Target, a helix-turn-helix type 11 domain-containing protein from Gammaproteobacteria: MTSKPSKTQTSFLRRLLVAHLIENDCNTVLKIVKATGMPRRTAQDTIKALHEIEVIIEQYSKGKYRVIDWGAVNKVWIENNLTHVCNVLSYPCVELELNRRTLE

Starting nanobody, numbered sequentially along the chain: QVQLVESGGGLVQAGGSLRLSCAVSGRYFGYSHVGWFRQAPGKEREFVAGISQRGGDTYVADSAKGRFTISRDNAKNSVYLQMDSLKPEDTALYYCAAAYVIFDDEIGLEGGYSYWGQGTQVTVSS

Co-folded model of the target and the binder:
Amino acid sequence: MTSKPSKTQTSFLRRLLVAHLIENDCNTVLKIVKATGMPRRTAQDTIKALHEIEVIIEQYSKGKYRVIDWGAVNKVWIENNLTHVCNVLSYPCVELELNRRTLE
Amino acid sequence: QVQLVESGGGLVQAGGSLRLSCAVSGRYFGYSHVGWFRQAPGKEREFVAGISQRGGDTYVADSAKGRFTISRDNAKNSVYLQMDSLKPEDTALYYCAAAYVIFDDEIGLEGGYSYWGQGTQVTVSS
């Protein structure tokens, strides 16, 4: 059988992706859902679980989040490997494509 | 990693007051939501009061409304529950709890909170 990503791998990479999205102006549940297509509950659960990998975020206004400590997570790695992360998660990650285009 | 330590519990006569303190460790105290819960013997743990990060919003359960006030002092890494007009029904073990993220529908639910203290006993005699 072809290799499927494990639940451990997808859970970890999803947390990295959500932290990245929050850092890059996709900082509400709705924006994360729109960028990735993930279910709303999945986005909420992932946001709550960021502290389990020592990524600390705050809700600085109702429904809006920002990252205040990346812990041991290397955010530059995430930026350089977004296509890989999205491919493993099977997300289209439309917001990632928009960010690349606006930086050009 | 957040650690919470409650203090200020004790024995008080009905109509009296107590102030509970929750000392919250961790360099990100100001970014956490803190809630107070209580559990009487043989009963389910129930929400009493909560305060958002930095103290922007407060929430008080109907049973404590008008009698209890929650506040925070970010310089002292502490959250306080001022309990006035105490009744025998307020007798319980009081816990503080914290989370960095809490959704509106979780504020009064145990499952919304990630870190818990060991509790401080409040006993109100009639």

All structures and outcomes here come from computation, and no affinity has been measured.

## Trial 1: G112L

Here G112L sharply lowers predicted binding relative to the parent sequence, meaning the best design so far. The backbone of G112, in the binder's CDR3, hydrogen bonds to target K48, but the leucine variant cannot be placed reliably. Glycine may allow a close approach or a backbone shape that a side chain obstructs.

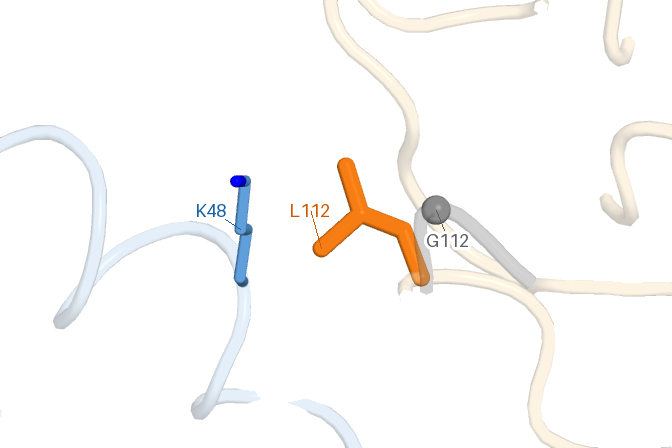
G112L beside target K48, with the old residue in gray, the new one in orange and the target in blue. The close-ups each come from a single predicted structure, whose polar contacts are dashed; the description keeps to bonds found in a majority of the models.

## Trial 2: Y31R/V101F/S114P

The Y31R/V101F/S114P variant is predicted to bind far less tightly than the parent sequence. Binder Y31 in CDR1 rests against target E58 and I68, while S114 in CDR3 only grazes target H51. Binder V101, also in CDR3, nestles among target I47, K48, I57 and Y65, with a backbone hydrogen bond to K48. Phenylalanine could overfill that space, but the variant's pose is uncertain and no substitution is isolated.

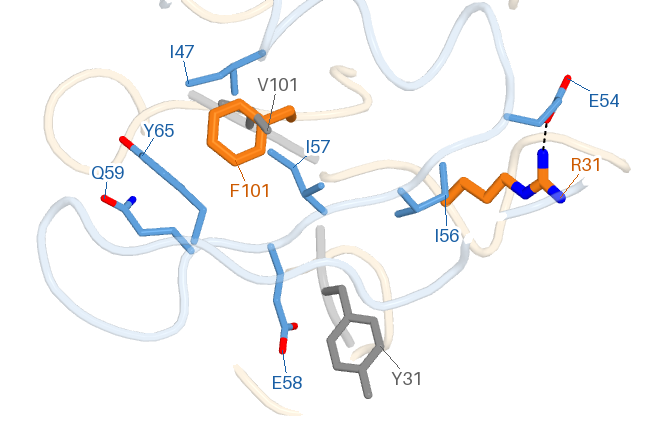
V101F and Y31R among target residues including I47, I57, E58 and Y65.

## Trial 3: Y28L

For the Y28L variant, predicted affinity stays about level, and the parent sequence is kept. Binder Y28 in CDR1 lies against target I56, I68 and D69 and hydrogen bonds to D69. Leucine keeps no lasting contact, and binder D104 also loses its salt bridge to target K62. These interactions look useful, yet appear to be dispensable.

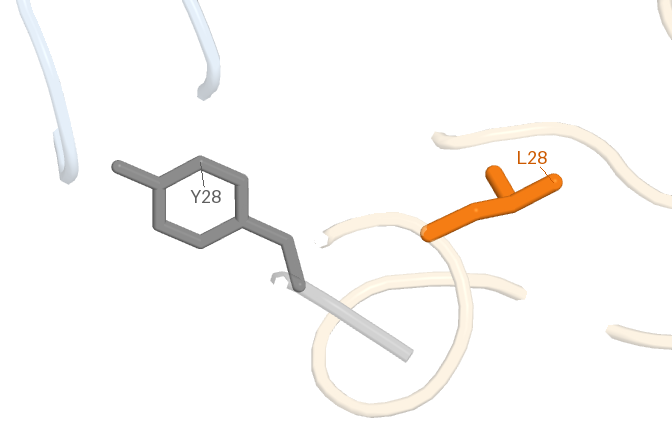
Y28L with the old binder laid onto the new pose and no target residue near enough to draw.

## Trial 4: Y31F/R54N/G112R

Binding-wise, the Y31F/R54N/G112R variant is predicted to be severely impaired, and it has no dependable pose. Y31F keeps the ring that meets target E58 and I68 but drops the hydroxyl. R54N, in CDR2, removes a charge that pairs with target E58 while sitting near the like-charged target R66. G112R again replaces the glycine by target K48, which might suffice to explain the loss.

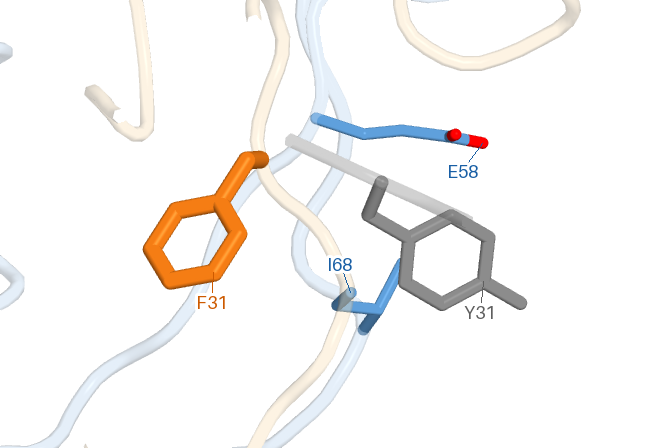
Y31F near target E58 and I68, with the variant laid onto the earlier design's pose.

## Trial 5: Y28S/Q53R/Y115T

Here Y28S/Q53R/Y115T lowers predicted binding. In CDR2, Q53R trades packing and a hydrogen bond to the backbone of target Q59 for a salt bridge with target E58. Binder S28 and T115 hold no stable contact, though Y115 in CDR3 only brushed target H51 before.

The pose shifts: binder Y31 leaves target E58 and I68, and binder V101 loses its hydrogen bond to target K48. The gains, including a hydrogen bond from binder Y100 to the backbone of target I57, apparently do not compensate.

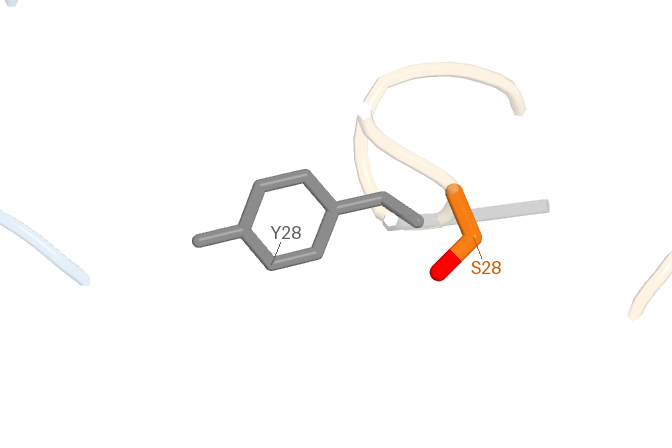
Y28S with the old binder laid onto the new pose and no target residue within drawing range.

## Trial 6: Y100H/F103Q/E106S

The Y100H/F103Q/E106S variant is expected to bind much more weakly than the parent sequence. In the parent's CDR3, Y100 leans on target I56, F103 covers target Q44 and K48, and E106 lies along K48 and forms a salt bridge with it. The substitutions remove both hydrophobic surface and a complementary charge, plausibly why no convincing pose emerges.

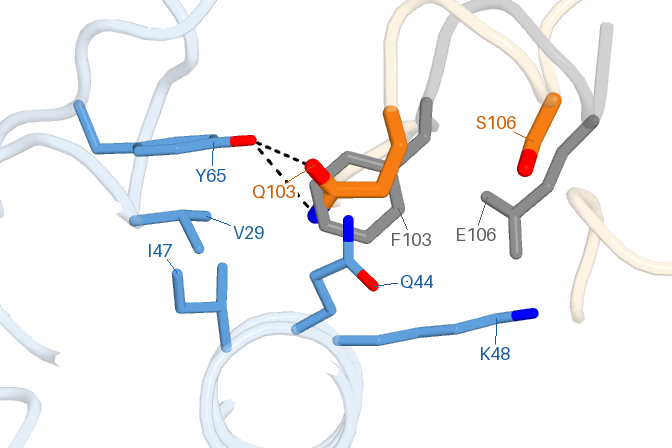
F103Q and E106S near target residues including Q44, I47 and K48.

## Trial 7: R54L/I102F/G112D

For the R54L/I102F/G112D variant, predicted affinity falls steeply, and the pose is unresolved. R54L gives up the salt bridge to target E58, and I102F enlarges a CDR3 residue that only skims target K48 and Q59. Aspartate at binder position 112 might seem a natural partner for K48, but any benefit is hidden in this combination.

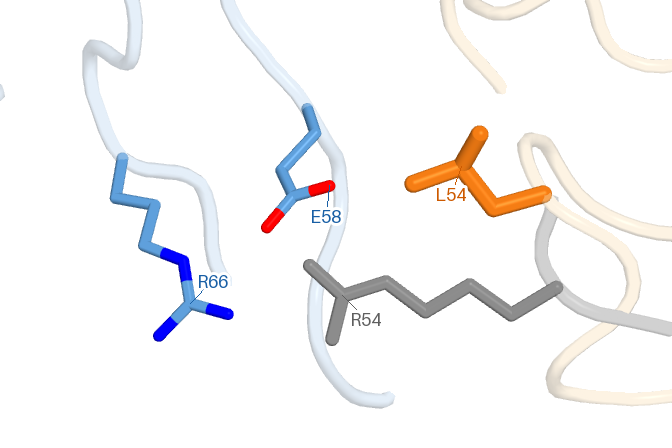
R54L beside target E58 and R66.

## Trial 8: Y28K

Binding-wise, the Y28K variant is essentially unchanged in the prediction, so it is not carried forward. Lysine gives up the tyrosine's packing on target I56 and I68, but lies against target D69 and forms a salt bridge with it. As with leucine, this suggests that binder position 28 does not need an aromatic ring.

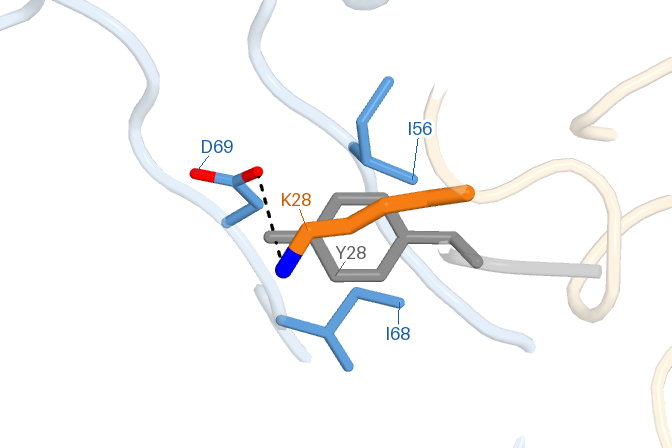
Y28K with target I56, I68 and D69.

## Trial 9: E106W

Here E106W lowers predicted binding. Binder E106 offers target K48 both packing and an opposite charge, whereas the tryptophan variant has no trustworthy pose. This single substitution suggests that a large, neutral ring is a poor stand-in for the acid.

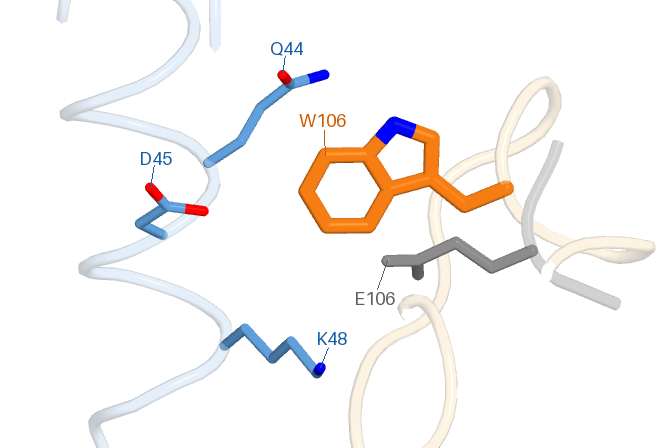
E106W near target Q44, D45 and K48.

## Trial 10: R27N/Y28A/Y100G

The R27N/Y28A/Y100G variant is predicted to bind far less tightly than the parent sequence, with no settled pose. R27N removes a CDR1 salt bridge to target D69, while Y28A and Y100G strip away the rings that cover target I56. Since Y28 is replaceable on its own, the other substitutions or the combined loss are likelier causes.

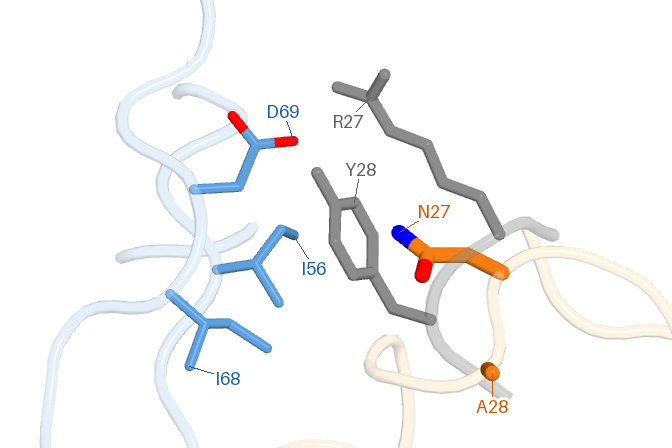
Y28A and R27N with target I56, I68 and D69.

## Trial 11: Y28R/G30E/Y31A

For the Y28R/G30E/Y31A variant, predicted affinity rises, and it becomes the parent sequence. Binder R28 keeps the packing on target I56 and I68, and hydrogen bonds to the backbone of I68 in place of the old bond to D69. Binder A31 only brushes target E58 and I68, and E30, like the glycine before it, makes no persistent contact.

Binder R27 now also lies on target I56 and engages target E54 through a salt bridge and a hydrogen bond to its backbone. CDR1 seems better seated, though no one substitution can take the credit.

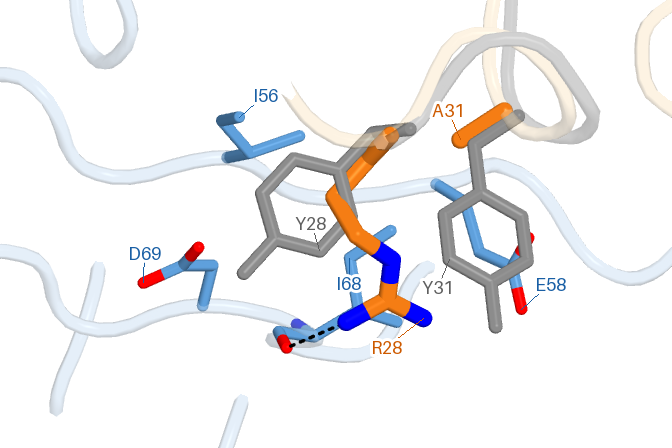
Y28R and Y31A with target I56, E58, I68 and D69.

## Trial 12: G55L

Binding-wise, the G55L variant is predicted to be improved, and it is the new parent sequence. The CDR2 glycine has no regular contact, whereas leucine settles against target Q59 and S61. Binder F103 gains packing on target I47, while binder Q53 loses its hydrogen bond to the Q59 backbone. The added surface contact probably outweighs that loss, showing how polar residues can support a hydrophobic side chain.

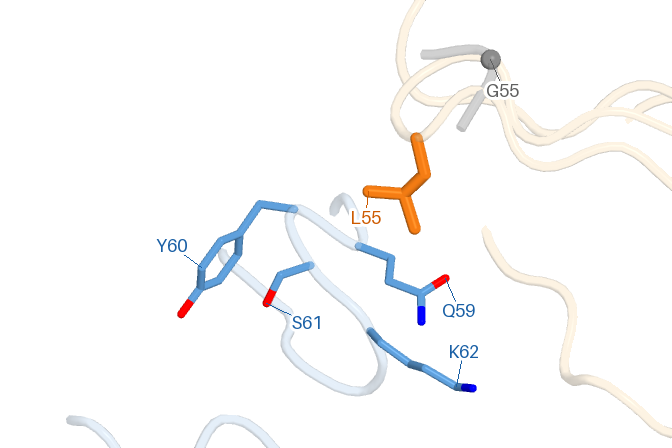
G55L beside target Q59, Y60, S61 and K62, with the old binder laid onto the new pose.

## Trial 13: Y100F/G112I/Y115F

Here Y100F/G112I/Y115F greatly lowers predicted binding and leaves the pose in doubt. In this parent sequence, Y100 contacts target H51 and I56, and Y115 hydrogen bonds to H51. Both lose their hydroxyls, but G112I confounds the comparison, since every replacement of that glycine has accompanied a large drop.

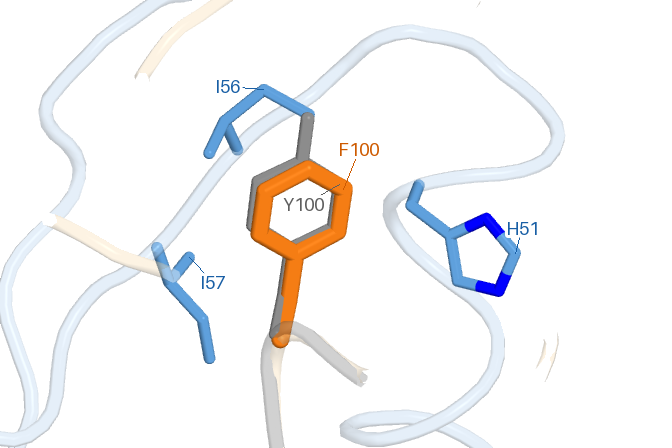
Y100F with target H51, I56 and I57.

## Trial 14: R54K/L55R/E106G

The R54K/L55R/E106G variant is expected to bind much less tightly than the parent sequence. Binder K54 keeps the salt bridge to target E58 and remains near target R66, but no longer packs against E58. Binder R55 loses the leucine's hold on target Q59 and S61, and G106 abandons target K48. Both losses are plausible causes, given the earlier single substitutions at these positions.

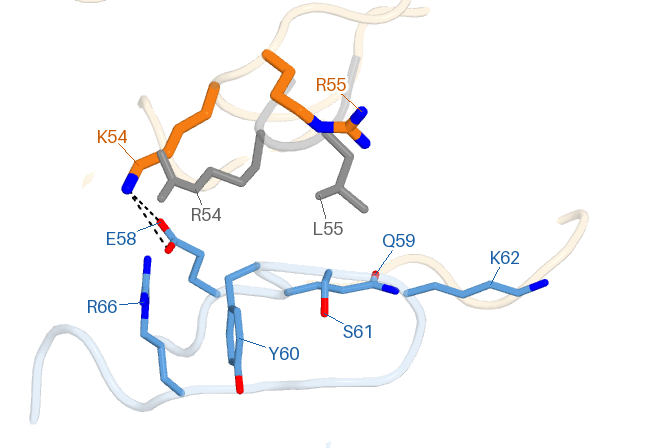
R54K and L55R near target residues including E58, Q59, S61 and R66.

## Trial 15: R54K/L55Q/Y100V

For the R54K/L55Q/Y100V variant, predicted affinity falls sharply. Binder K54 pairs with target E58 and touches target Y60, while Q55 keeps target S61 but loses Q59. Binder V100 leaves target H51 and I56, only grazing I57 and Q59. Binder R27 also lets go of target E54 and I56, and binder E30 nears the like-charged target E58. The damage seems to spread beyond the substituted sites.

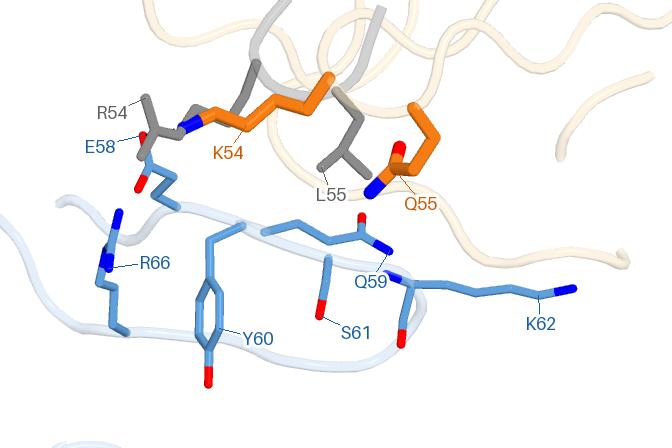
R54K and L55Q near target residues including E58, Q59, Y60 and S61.

## Trial 16: R28K/Y100A/S114R

Binding-wise, the R28K/Y100A/S114R variant is strongly impaired in the prediction. Binder K28 loses the arginine's contacts with target I56 and I68, and A100 no longer reaches target H51 or I56. Binder R27 loses its hydrogen bond to target E54, its packing on I56 and its salt bridge with D69. A new hydrogen bond from binder R114 to H51 and packing of binder F29 on I56 appear too little to compensate.

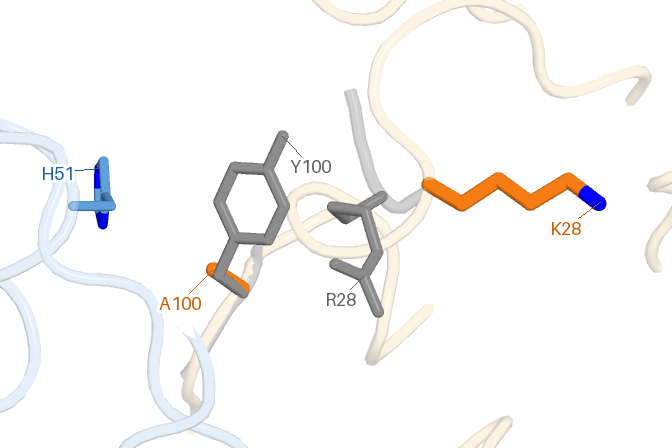
R28K and Y100A with target H51, the old binder laid onto the new pose.

## Trial 17: S32L/Q53M/R54P

Here S32L/Q53M/R54P raises predicted binding, and the variant becomes the parent sequence. Binder positions 32, in CDR1, and 53 make no sustained contact before or after. Binder P54 gives up the salt bridge to target E58 but fits against E58 and Q59, and no longer holds a positive charge near target R66.

Binder L55 now reaches target K62, and binder D57 forms a salt bridge with that lysine. Proline may fix CDR2 in a helpful shape, although its effect is not isolated.

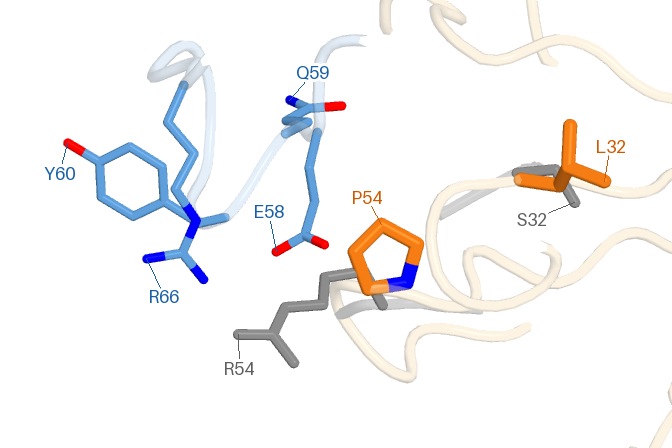
R54P and S32L with target E58, Q59, Y60 and R66.

## Trial 18: F29V

Taken alone, F29V is predicted to weaken binding greatly relative to the parent sequence. Neither side chain at this CDR1 position keeps contact with the target, yet the pose moves. Binder R27 loses target E54 and I56, while binder H33 gains a hydrogen bond to target Q59 and binder P54 meets target S61. The phenylalanine may support the loop from within, positioning R27.

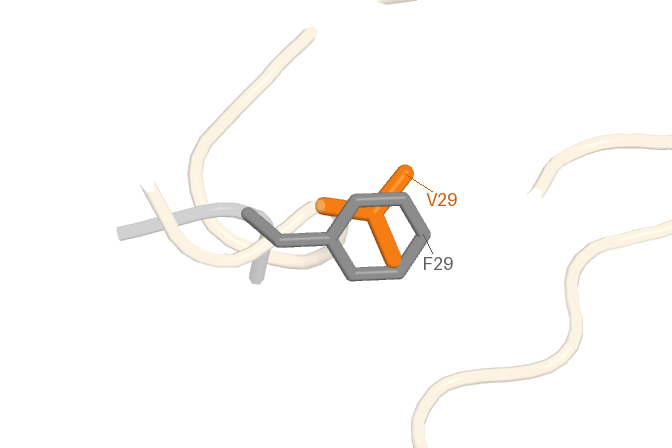
F29V with the old binder laid onto the new pose and no target residue close enough to show.

## Trial 19: F29V/D104E/E110D

For the F29V/D104E/E110D variant, predicted affinity drops steeply. The CDR3 substitutions preserve charge and change little: either acid at binder position 104 only skims target K62, and neither at 110 holds a contact. Binder R27 again loses target E54 and I56, with the same gains at binder H33 and P54, so F29V probably accounts for the result.

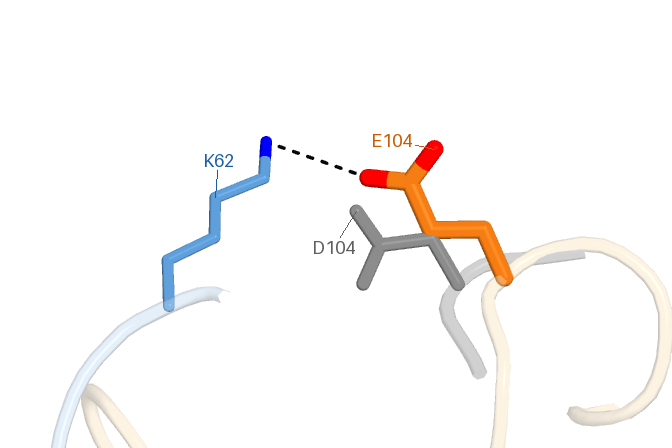
D104E beside target K62.

## The resulting design

The best design overall comes from trial 17 and carries Y28R/G30E/Y31A/S32L/Q53M/R54P/G55L. It has a confidently modelled interface and is predicted to bind far better than the starting nanobody.

Its sequence: QVQLVESGGGLVQAGGSLRLSCAVSGRRFEALHVGWFRQAPGKEREFVAGISMPLGDTYVADSAKGRFTISRDNAKNSVYLQMDSLKPEDTALYYCAAAYVIFDDEIGLEGGYSYWGQGTQVTVSS

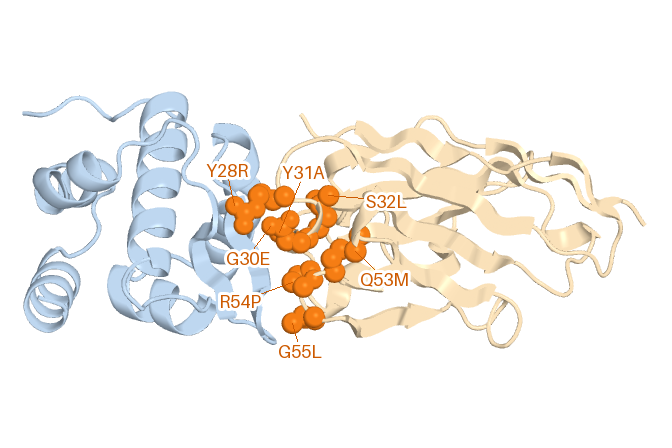
The whole final complex, with the target in pale blue, the binder in pale orange and side chains that differ from the start as orange spheres.

## What this target wants

The predictions favor keeping CDR3 intact against the helix bearing target Q44, I47, K48 and H51. The binder uses a compact hydrophobic V101, an aromatic F103, an acidic E106 and glycine at 112 around K48, with tyrosines at 100 and 115 against H51. Of these, only G112 and E106 are tested singly.

In CDR1, the predictions favor long, basic side chains at 27 and 28, which cover target I56 and I68 while R27 pairs with target E54 and D69. Position 28 looks fairly tolerant and 31 can be small, but binder F29 appears necessary despite making no direct contact.

In CDR2, they favor close packing along target E58, Q59, S61 and K62, supplied by proline at 54 and leucine at 55, with the acidic binder D57 facing K62. The salt bridge to E58 appears expendable.

The predictions argue against adding a side chain at binder position 112, removing the acid at 106 or shrinking F29. With less certainty, they also disfavor replacing Y100 or making position 55 polar.